A proline, set between a histidine and a valine in a loop of the target, lay in the middle of the site. The target was an Xcc1710-like domain-containing protein from Betaproteobacteria, possibly a single domain of it, and the binder was a nanobody.

Target sequence: MKIASQDNPDILKISRVTSICVDVGEAQITQPFFLGVNHPVNSWIAAMEKITVDAIEQLPLEQYELLLLGTGSKYTVLENDCMGFLSNAIPFEVMTTVSACRTFNIVAGEGRKVLLAALIGSENKTQE

Starting nanobody: QVQLQESGGGLVQAGGSLRLSCAASGTIFSTNSVGWYRQAPGKERELVAGINQDGLTNYADSVKGRFTISRDNAKNTVYLQMNSLKPEDTAVYYCAVHRRRGRGGRGWETYWGQGTQVTVSS

In silico complex, binder last:
Amino acid sequence: MKIASQDNPDILKISRVTSICVDVGEAQITQPFFLGVNHPVNSWIAAMEKITVDAIEQLPLEQYELLLLGTGSKYTVLENDCMGFLSNAIPFEVMTTVSACRTFNIVAGEGRKVLLAALIGSENKTQE
Amino acid sequence: QVQLQESGGGLVQAGGSLRLSCAASGTIFSTNSVGWYRQAPGKERELVAGINQDGLTNYADSVKGRFTISRDNAKNTVYLQMNSLKPEDTAVYYCAVHRRRGRGGRGWETYWGQGTQVTVSS
Repeated sequence: MKIASQDNPDILKISRVTSICVDVGEAQITQPFFLGVNHPVNSWIAAMEKITVDAIEQLPLEQYELLLLGTGSKYTVLENDCMGFLSNAIPFEVMTTVSACRTFNIVAGEGRKVLLAALIGSENKTQE
Repeated sequence: QVQLQESGGGLVQAGGSLRLSCAASGTIFSTNSVGWYRQAPGKERELVAGINQDGLTNYADSVKGRFTISRDNAKNTVYLQMNSLKPEDTAVYYCAVHRRRGRGGRGWETYWGQGTQVTVSS
């Protein structure tokens, strides 16, 4: 999927999303990652099963106004401790990784300080 | 104490090349995310190129194919090779290191260099 930004053409953005990878520009990413506006893409966590409080604590939350969490190819509800932690730290939304990537490009293109953190589903790969 | 020092800027004619360097003390580039940024007059500072701790590189669309970020771990130095320079590349270029906070902290901190001027004429 290609997503266009109309107001900030040089913002590093998601150029393609599939069930097994996410492309940030020409870089292909197959492991959980985070991407904030004006931040290089970075590895996030090694485990792909679920998002934990420890994983959230590894994110540069204080630099951003909004967190978009991608749970992989299927939507997964966050554990209660994660919900509690995030509710006190930053406005956030939880969705599939495809939806989170689309939302990131739109919100970042509007000039908002948004952080994307996403799982890339190896579970989805093995199911399909 | 983290300190970053950029060098290699200057005046160059369109079509020319420059190589920027960023040397670090008080931190190690190989275990952190590093970015080259630029800021033209009246504009916000923007990421031009990045290299993360895994060696993955990212480039802004406006510089793709012309600029190359690289890292020399032995010298604790990050470079930006800028080829086919255009007048619109004129800006102050900054390097930045993004590192995870250590003891007792969550999240990340960013340290900036002083900047180096790149001017591309006609």

All structures and binding effects were computed from predictions of the interface, and none was measured. Residues were numbered sequentially along each chain, not by an antibody scheme.

At the start, binder Leu47 and His98 lay against that proline, Pro40. The binder's CDR2 met target Val41 and Ser43, its framework reached target Asp10 and Asn38, and Trp108 in its CDR3 rested on target Phe34 and Pro60. Each round mutated the running best, initially this design.

Round 1 combined I28T in CDR1 with N52D and D54Q in CDR2, and came out ahead in the prediction. Asn52 had hydrogen-bonded to the backbone of target Val41, whereas Asp52 lay against target Asn42 and bonded to the backbone and side chain of Ser43. Position 54 traded its own bond to that serine for packing, and position 28 made no lasting contact. Binder Gln53 gained a bond to target Asn42, while binder Arg101 lost its salt bridge to target Glu62. The reorganized polar network may have helped, and all three mutations were carried forward.

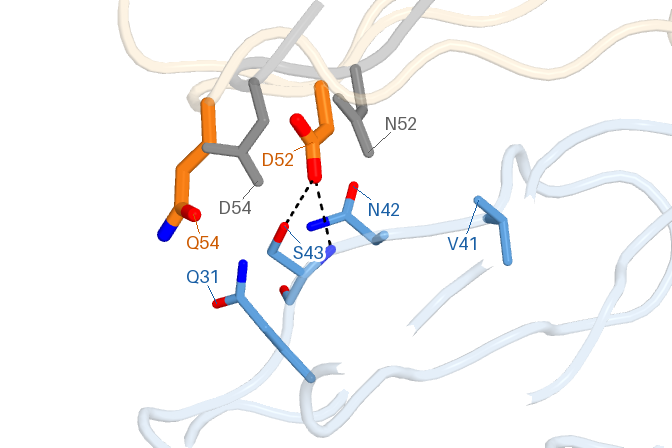
N52D and D54Q near target Val41, Asn42 and Ser43, with old side chains gray, new ones orange and target residues blue. Throughout, dashed lines are the polar contacts of just the one model drawn; a bond that most other predictions lack is treated as absent in the text.

In round 2, S33Q, G35D and D52K gave a large predicted loss, and the complex could not be modelled reliably. In CDR1, Ser33 had hydrogen-bonded to target Asn42 and Gly35 had grazed target Pro40. Longer side chains may have crowded this loop, and lysine could not accept hydrogen bonds as Asp52 could.

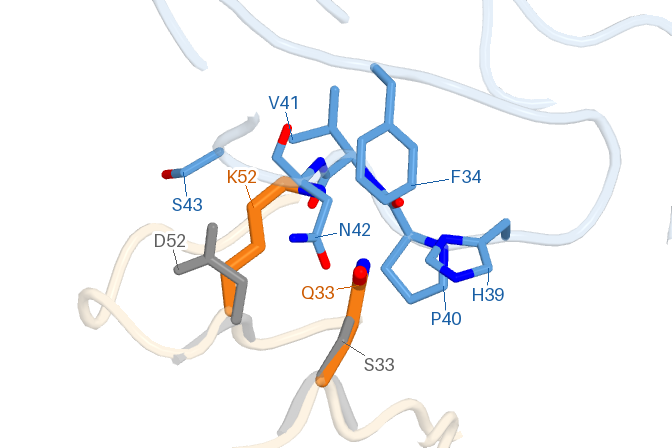
D52K and S33Q, laid onto the earlier pose, near target Pro40, Asn42 and Ser43.

Round 3 paired G35L with the CDR3 mutations G105I and G107Q, and fell far behind in the prediction. Each glycine had made little or no contact. Now Leu35 met target Pro40, Ile105 met Phe85 and the Gln107 backbone bonded to Glu62. However, the pose shifted and binder Tyr37 stopped packing against target Asn38, suggesting that the added bulk displaced the nanobody.

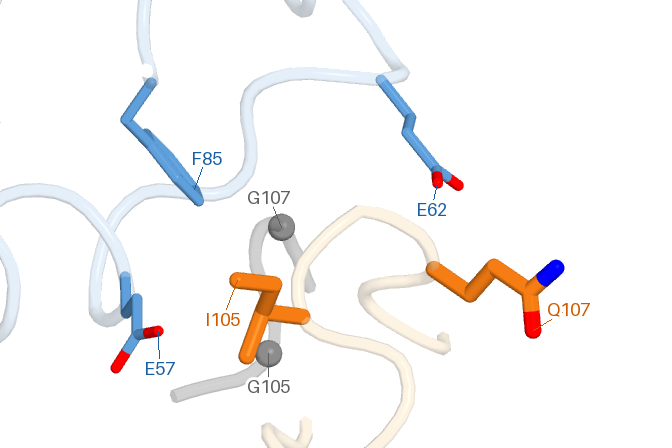
G107Q and G105I near target Glu57, Glu62 and Phe85, with the old binder laid onto the new pose.

G35Q, Y59W and R100K, in round 4, were expected to reduce affinity sharply. Binder Arg100 had hydrogen-bonded to target Gln58, and Tyr59 in CDR2 had only brushed target Leu12. No dependable pose emerged to separate these changes from the added bulk facing target Pro40.

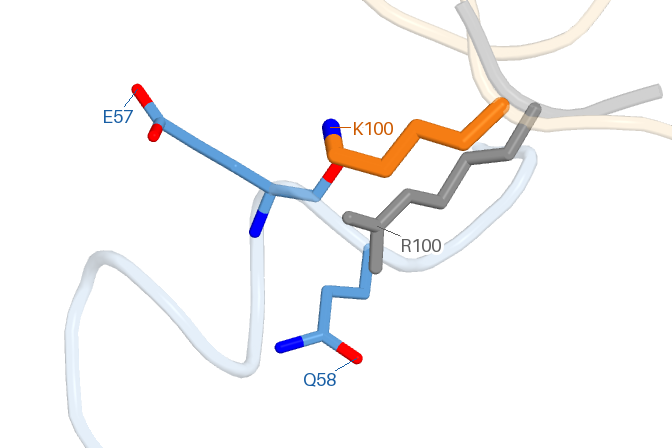
R100K near target Glu57 and Gln58.

Round 5 brought G35T, D52S and G105F, and a large predicted loss with no trustworthy placement of the binder. Serine may have been too short to keep the bonds from position 52 to target Ser43, and even threonine may have crowded Pro40. Position 105 had offered no stable contact to lose.

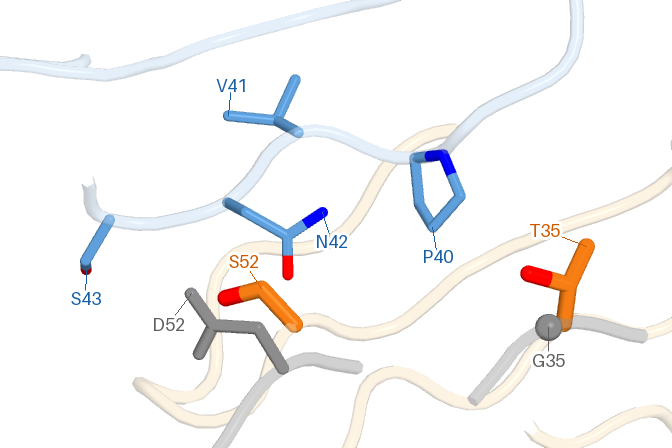
D52S and G35T near target Pro40, Val41, Asn42 and Ser43.

With N58D, H98R and W108F, round 6 came out far behind in the prediction. Binder Asp58 kept the asparagine's contacts with target Pro40 and Val41 and added a salt bridge to Lys13. Arg98 gave up the histidine's contact with target Pro40 and bonded to Gln63 and Tyr64. Phe108 stayed on target Pro60 but lost Phe34 and the hydrogen bond to the Gln58 backbone. The new polar contacts apparently did not compensate.

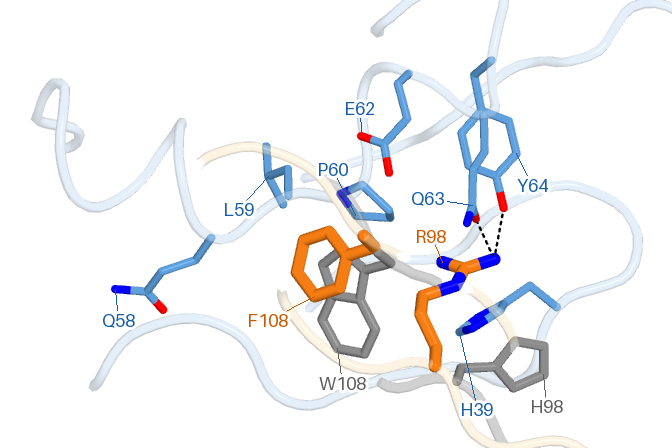
W108F and H98R near target His39, Gln58, Pro60, Gln63 and Tyr64.

Round 7 introduced N58S, R100P and G104R, for a predicted gain. The smaller Ser58 no longer packed against target Pro40 but kept its contact and backbone hydrogen bond with Val41. Pro100 gave up the arginine's bond to target Gln58, and position 104 had no persistent partner before or after. These contacts did not explain the gain, and the three mutations entered the running best together.

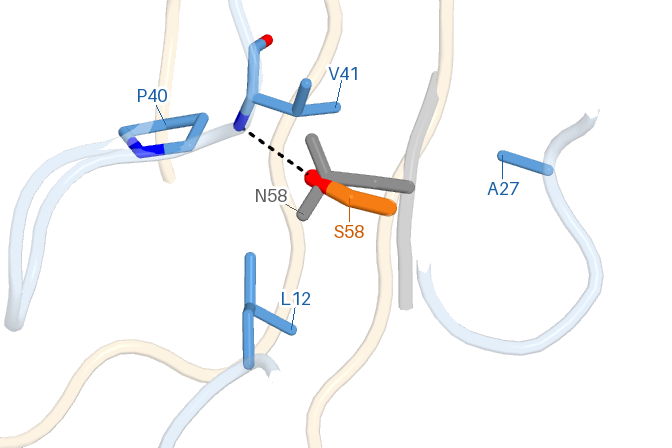
N58S near target Leu12, Pro40 and Val41.

T110S, alone in round 8, was expected to reduce affinity. This CDR3 residue skimmed target Gln63 as threonine and His39 as serine. Binder Arg104 gained a salt bridge to target Glu57 and binder Gln54 a bond to Ser43, but framework Ser62 lost a bond to target Asp10. The branched threonine may have steadied CDR3, though its own light contact explained little.

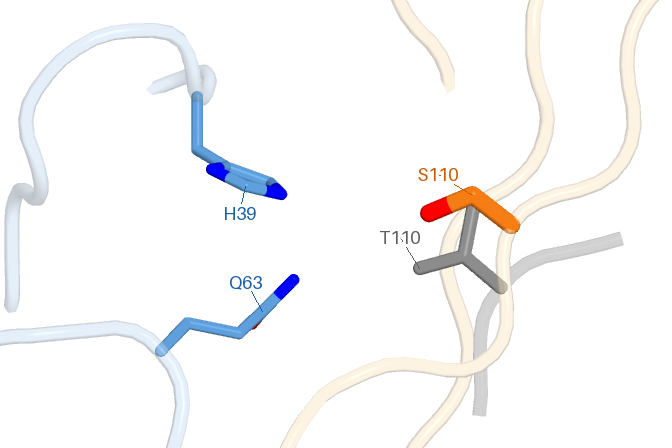
T110S near target His39 and Gln63.

The prediction put round 9, with S33E, L56F and R106G, far behind, and yielded no convincing complex. The mutations replaced the serine bonded to target Asn42, enlarged the leucine lying on target Ile29 and Val41, and removed the arginine side chain resting on target Glu62. Any of these could have disturbed the fit.

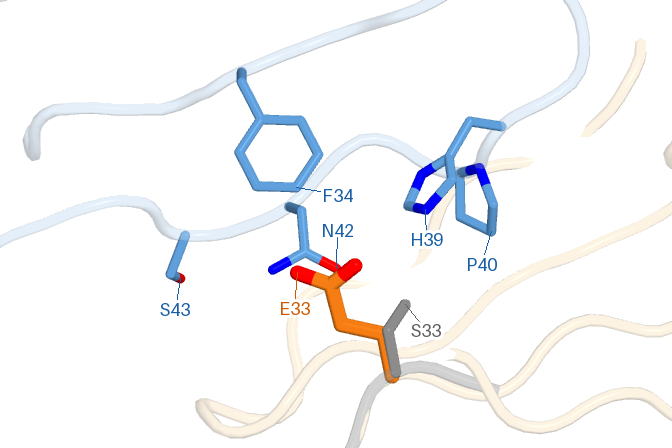
S33E, laid onto the earlier pose, near target His39, Pro40 and Asn42.

In round 10, R101P was expected to enhance affinity and was carried forward. Arg101 had no lasting partner by this stage, and Pro101 only brushed target Glu57 and Gln58. Since proline restricts backbone rotation, a stiffer CDR3 was a more plausible explanation than such faint contact.

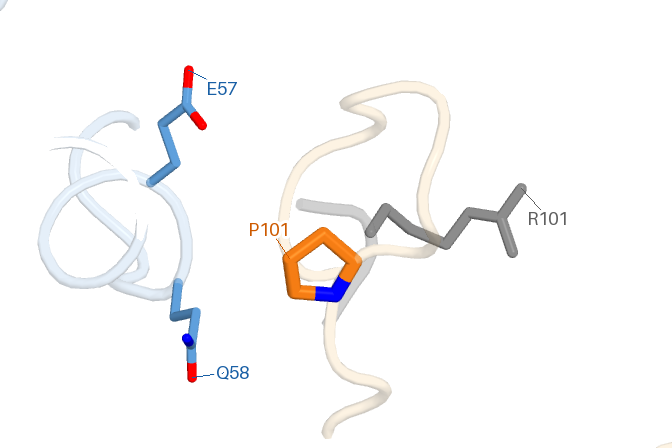
R101P near target Glu57 and Gln58.

Round 11 tested S33R, G35F and P101V, and the predicted loss was large. The binder had no reliable pose. Large side chains replaced the small ones facing target Asn42 and Pro40, probably crowding them, while valine removed the proline's restraint on CDR3.

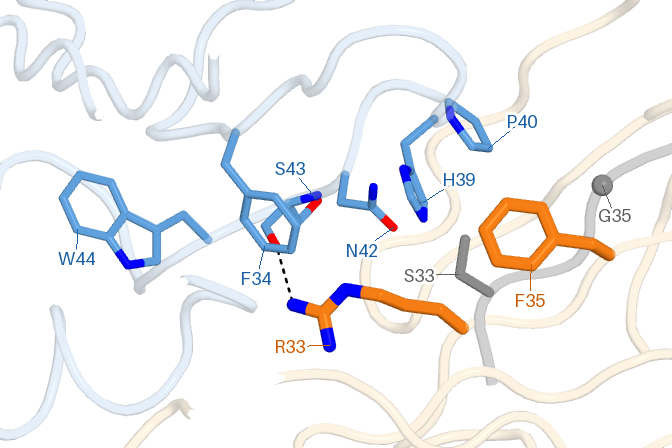
S33R and G35F near target Phe34, His39, Pro40 and Asn42.

Y59F, in round 12, left the prediction essentially unchanged. Like the tyrosine, Phe59 only grazed target Leu12, and it also brushed Glu26. The hydroxyl therefore seemed to contribute little, and the running best kept Tyr59.

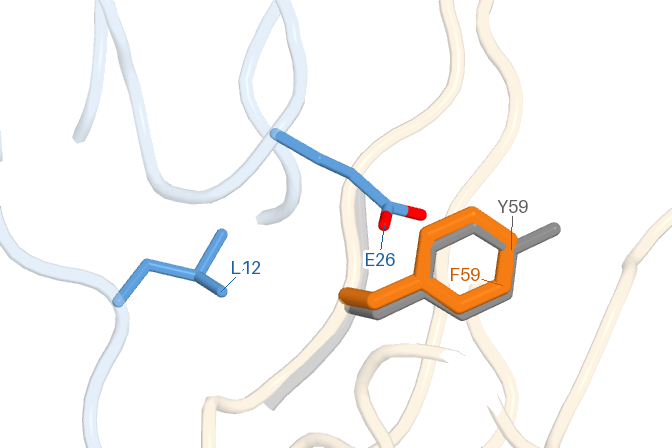
Y59F near target Leu12 and Glu26.

Round 13 made the single mutation W108L, which came out far behind in the prediction. Tryptophan had spanned target Phe34 and Pro60 while hydrogen-bonding to the Gln58 backbone. Leucine touched target Pro60 and Gln63 but, like phenylalanine earlier, lost Phe34 and the bond. The site thus appeared to favor the indole, which combines a broad nonpolar face with an NH donor.

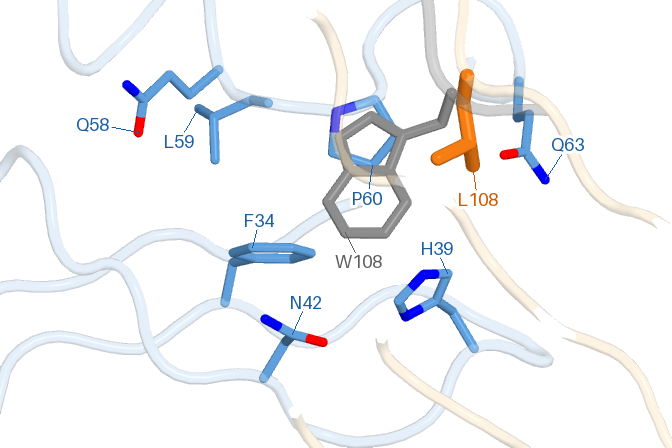
W108L near target Phe34, Gln58, Pro60 and Gln63.

S33T, T57S and S58D produced a large predicted loss in round 14. Thr33 kept the bond to target Asn42 and added packing there and on Pro40. Position 57 still skimmed target Ala27, and Asp58 retained the serine's contacts with target Val41. However, binder Asp52 and Gln53 both lost contacts with Asn42, perhaps because the extra methyl at position 33 disturbed that network.

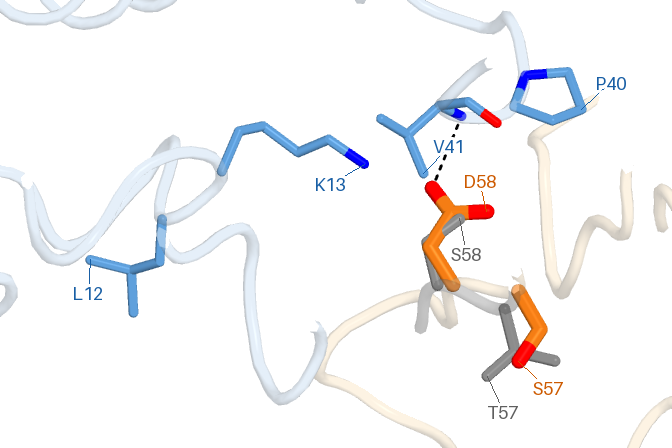
S58D and T57S near target Leu12, Lys13, Pro40 and Val41.

Round 15 combined S33L, G35Y and Y59W, which were expected to reduce affinity greatly and gave no credible pose. Leucine lacked the hydroxyl with which Ser33 could bond to target Asn42, and tyrosine put a ring where glycine had left room for target Pro40. The effect of the larger ring near target Leu12 could not be separated.

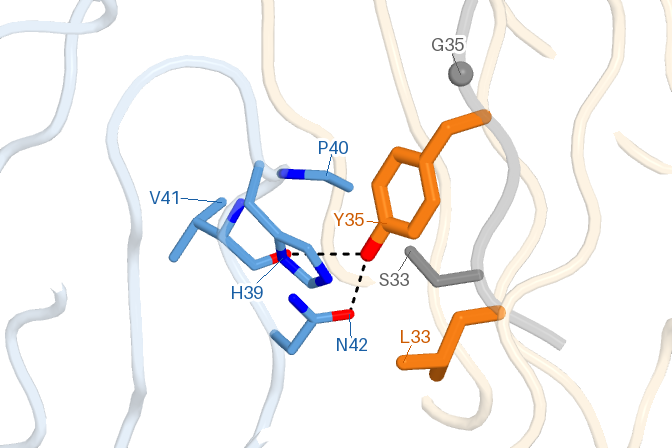
G35Y and S33L near target His39, Pro40, Val41 and Asn42.

In round 16, S33T, G35I and G107E fell far behind in the prediction. Thr33 again kept the bond to target Asn42. Ile35 pressed on target Pro40, but binder His98 lost that proline and bonded to His39 and Gln63, while binder Leu47 lost target His39. Where glycine had only grazed target Glu62, Glu107 placed a like charge against it. Crowding and repulsion may both have contributed.

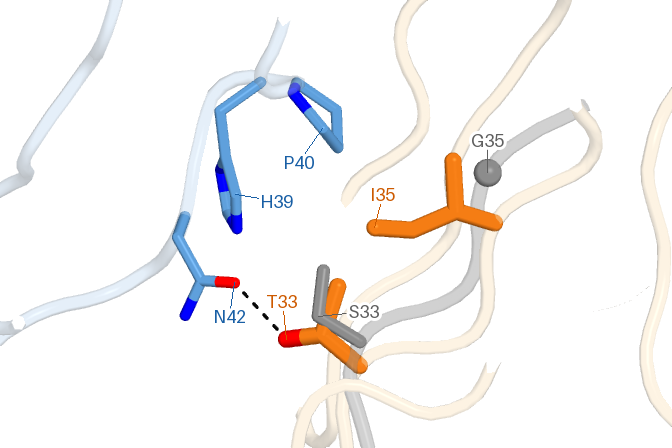
S33T and G35I near target His39, Pro40 and Asn42.

The best design overall came from round 10 and carried I28T, N52D, D54Q, N58S, R100P, R101P and G104R. Its interface was modelled with confidence, and it came out far ahead of the start in the prediction.

Final nanobody: QVQLQESGGGLVQAGGSLRLSCAASGTTFSTNSVGWYRQAPGKERELVAGIDQQGLTSYADSVKGRFTISRDNAKNTVYLQMNSLKPEDTAVYYCAVHRPPGRRGRGWETYWGQGTQVTVSS

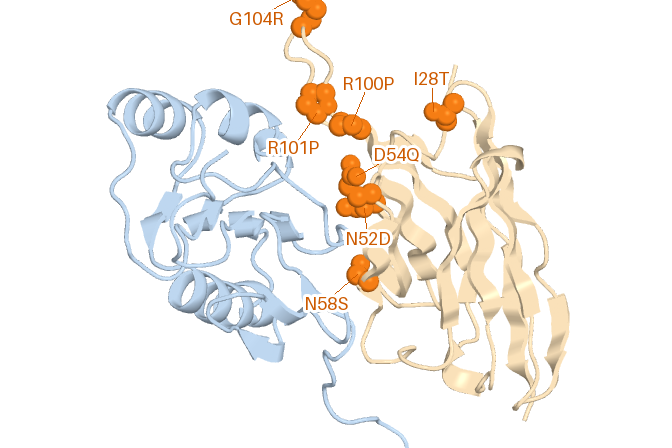
The whole final complex, with the target pale blue, the binder pale orange and side chains that differ from the start as orange spheres.

The predictions favored a binder that fitted closely around the target loop from Asn38 to Ser43. Binder Tyr37 bonded to the Asn38 backbone, and Leu47 and His98 covered His39 and Pro40. Polar side chains at binder positions 33, 52, 53 and 58 (serine, aspartate, glutamine and serine) hydrogen-bonded along target Val41 to Ser43. On the flanks, binder Leu56 supplied nonpolar packing against target Ile29 and Val41, and binder Ser62 bonded to target Asp10.

In CDR3, the clearest predicted preference was for tryptophan at position 108, bridging target Phe34 and Pro60 and bonding to Gln58. Single mutations also favored proline over arginine at 101 and threonine over serine at 110, although neither made much contact.

The predictions argued against enlarging binder Gly35 or Ser33, replacing Asp52, putting aspartate at 58 or placing an acidic residue beside target Glu62, though each was tested only alongside other mutations. Overall, they favored leaving room for target Pro40 and preserving the hydrogen bonds around it over adding bulk for extra contact.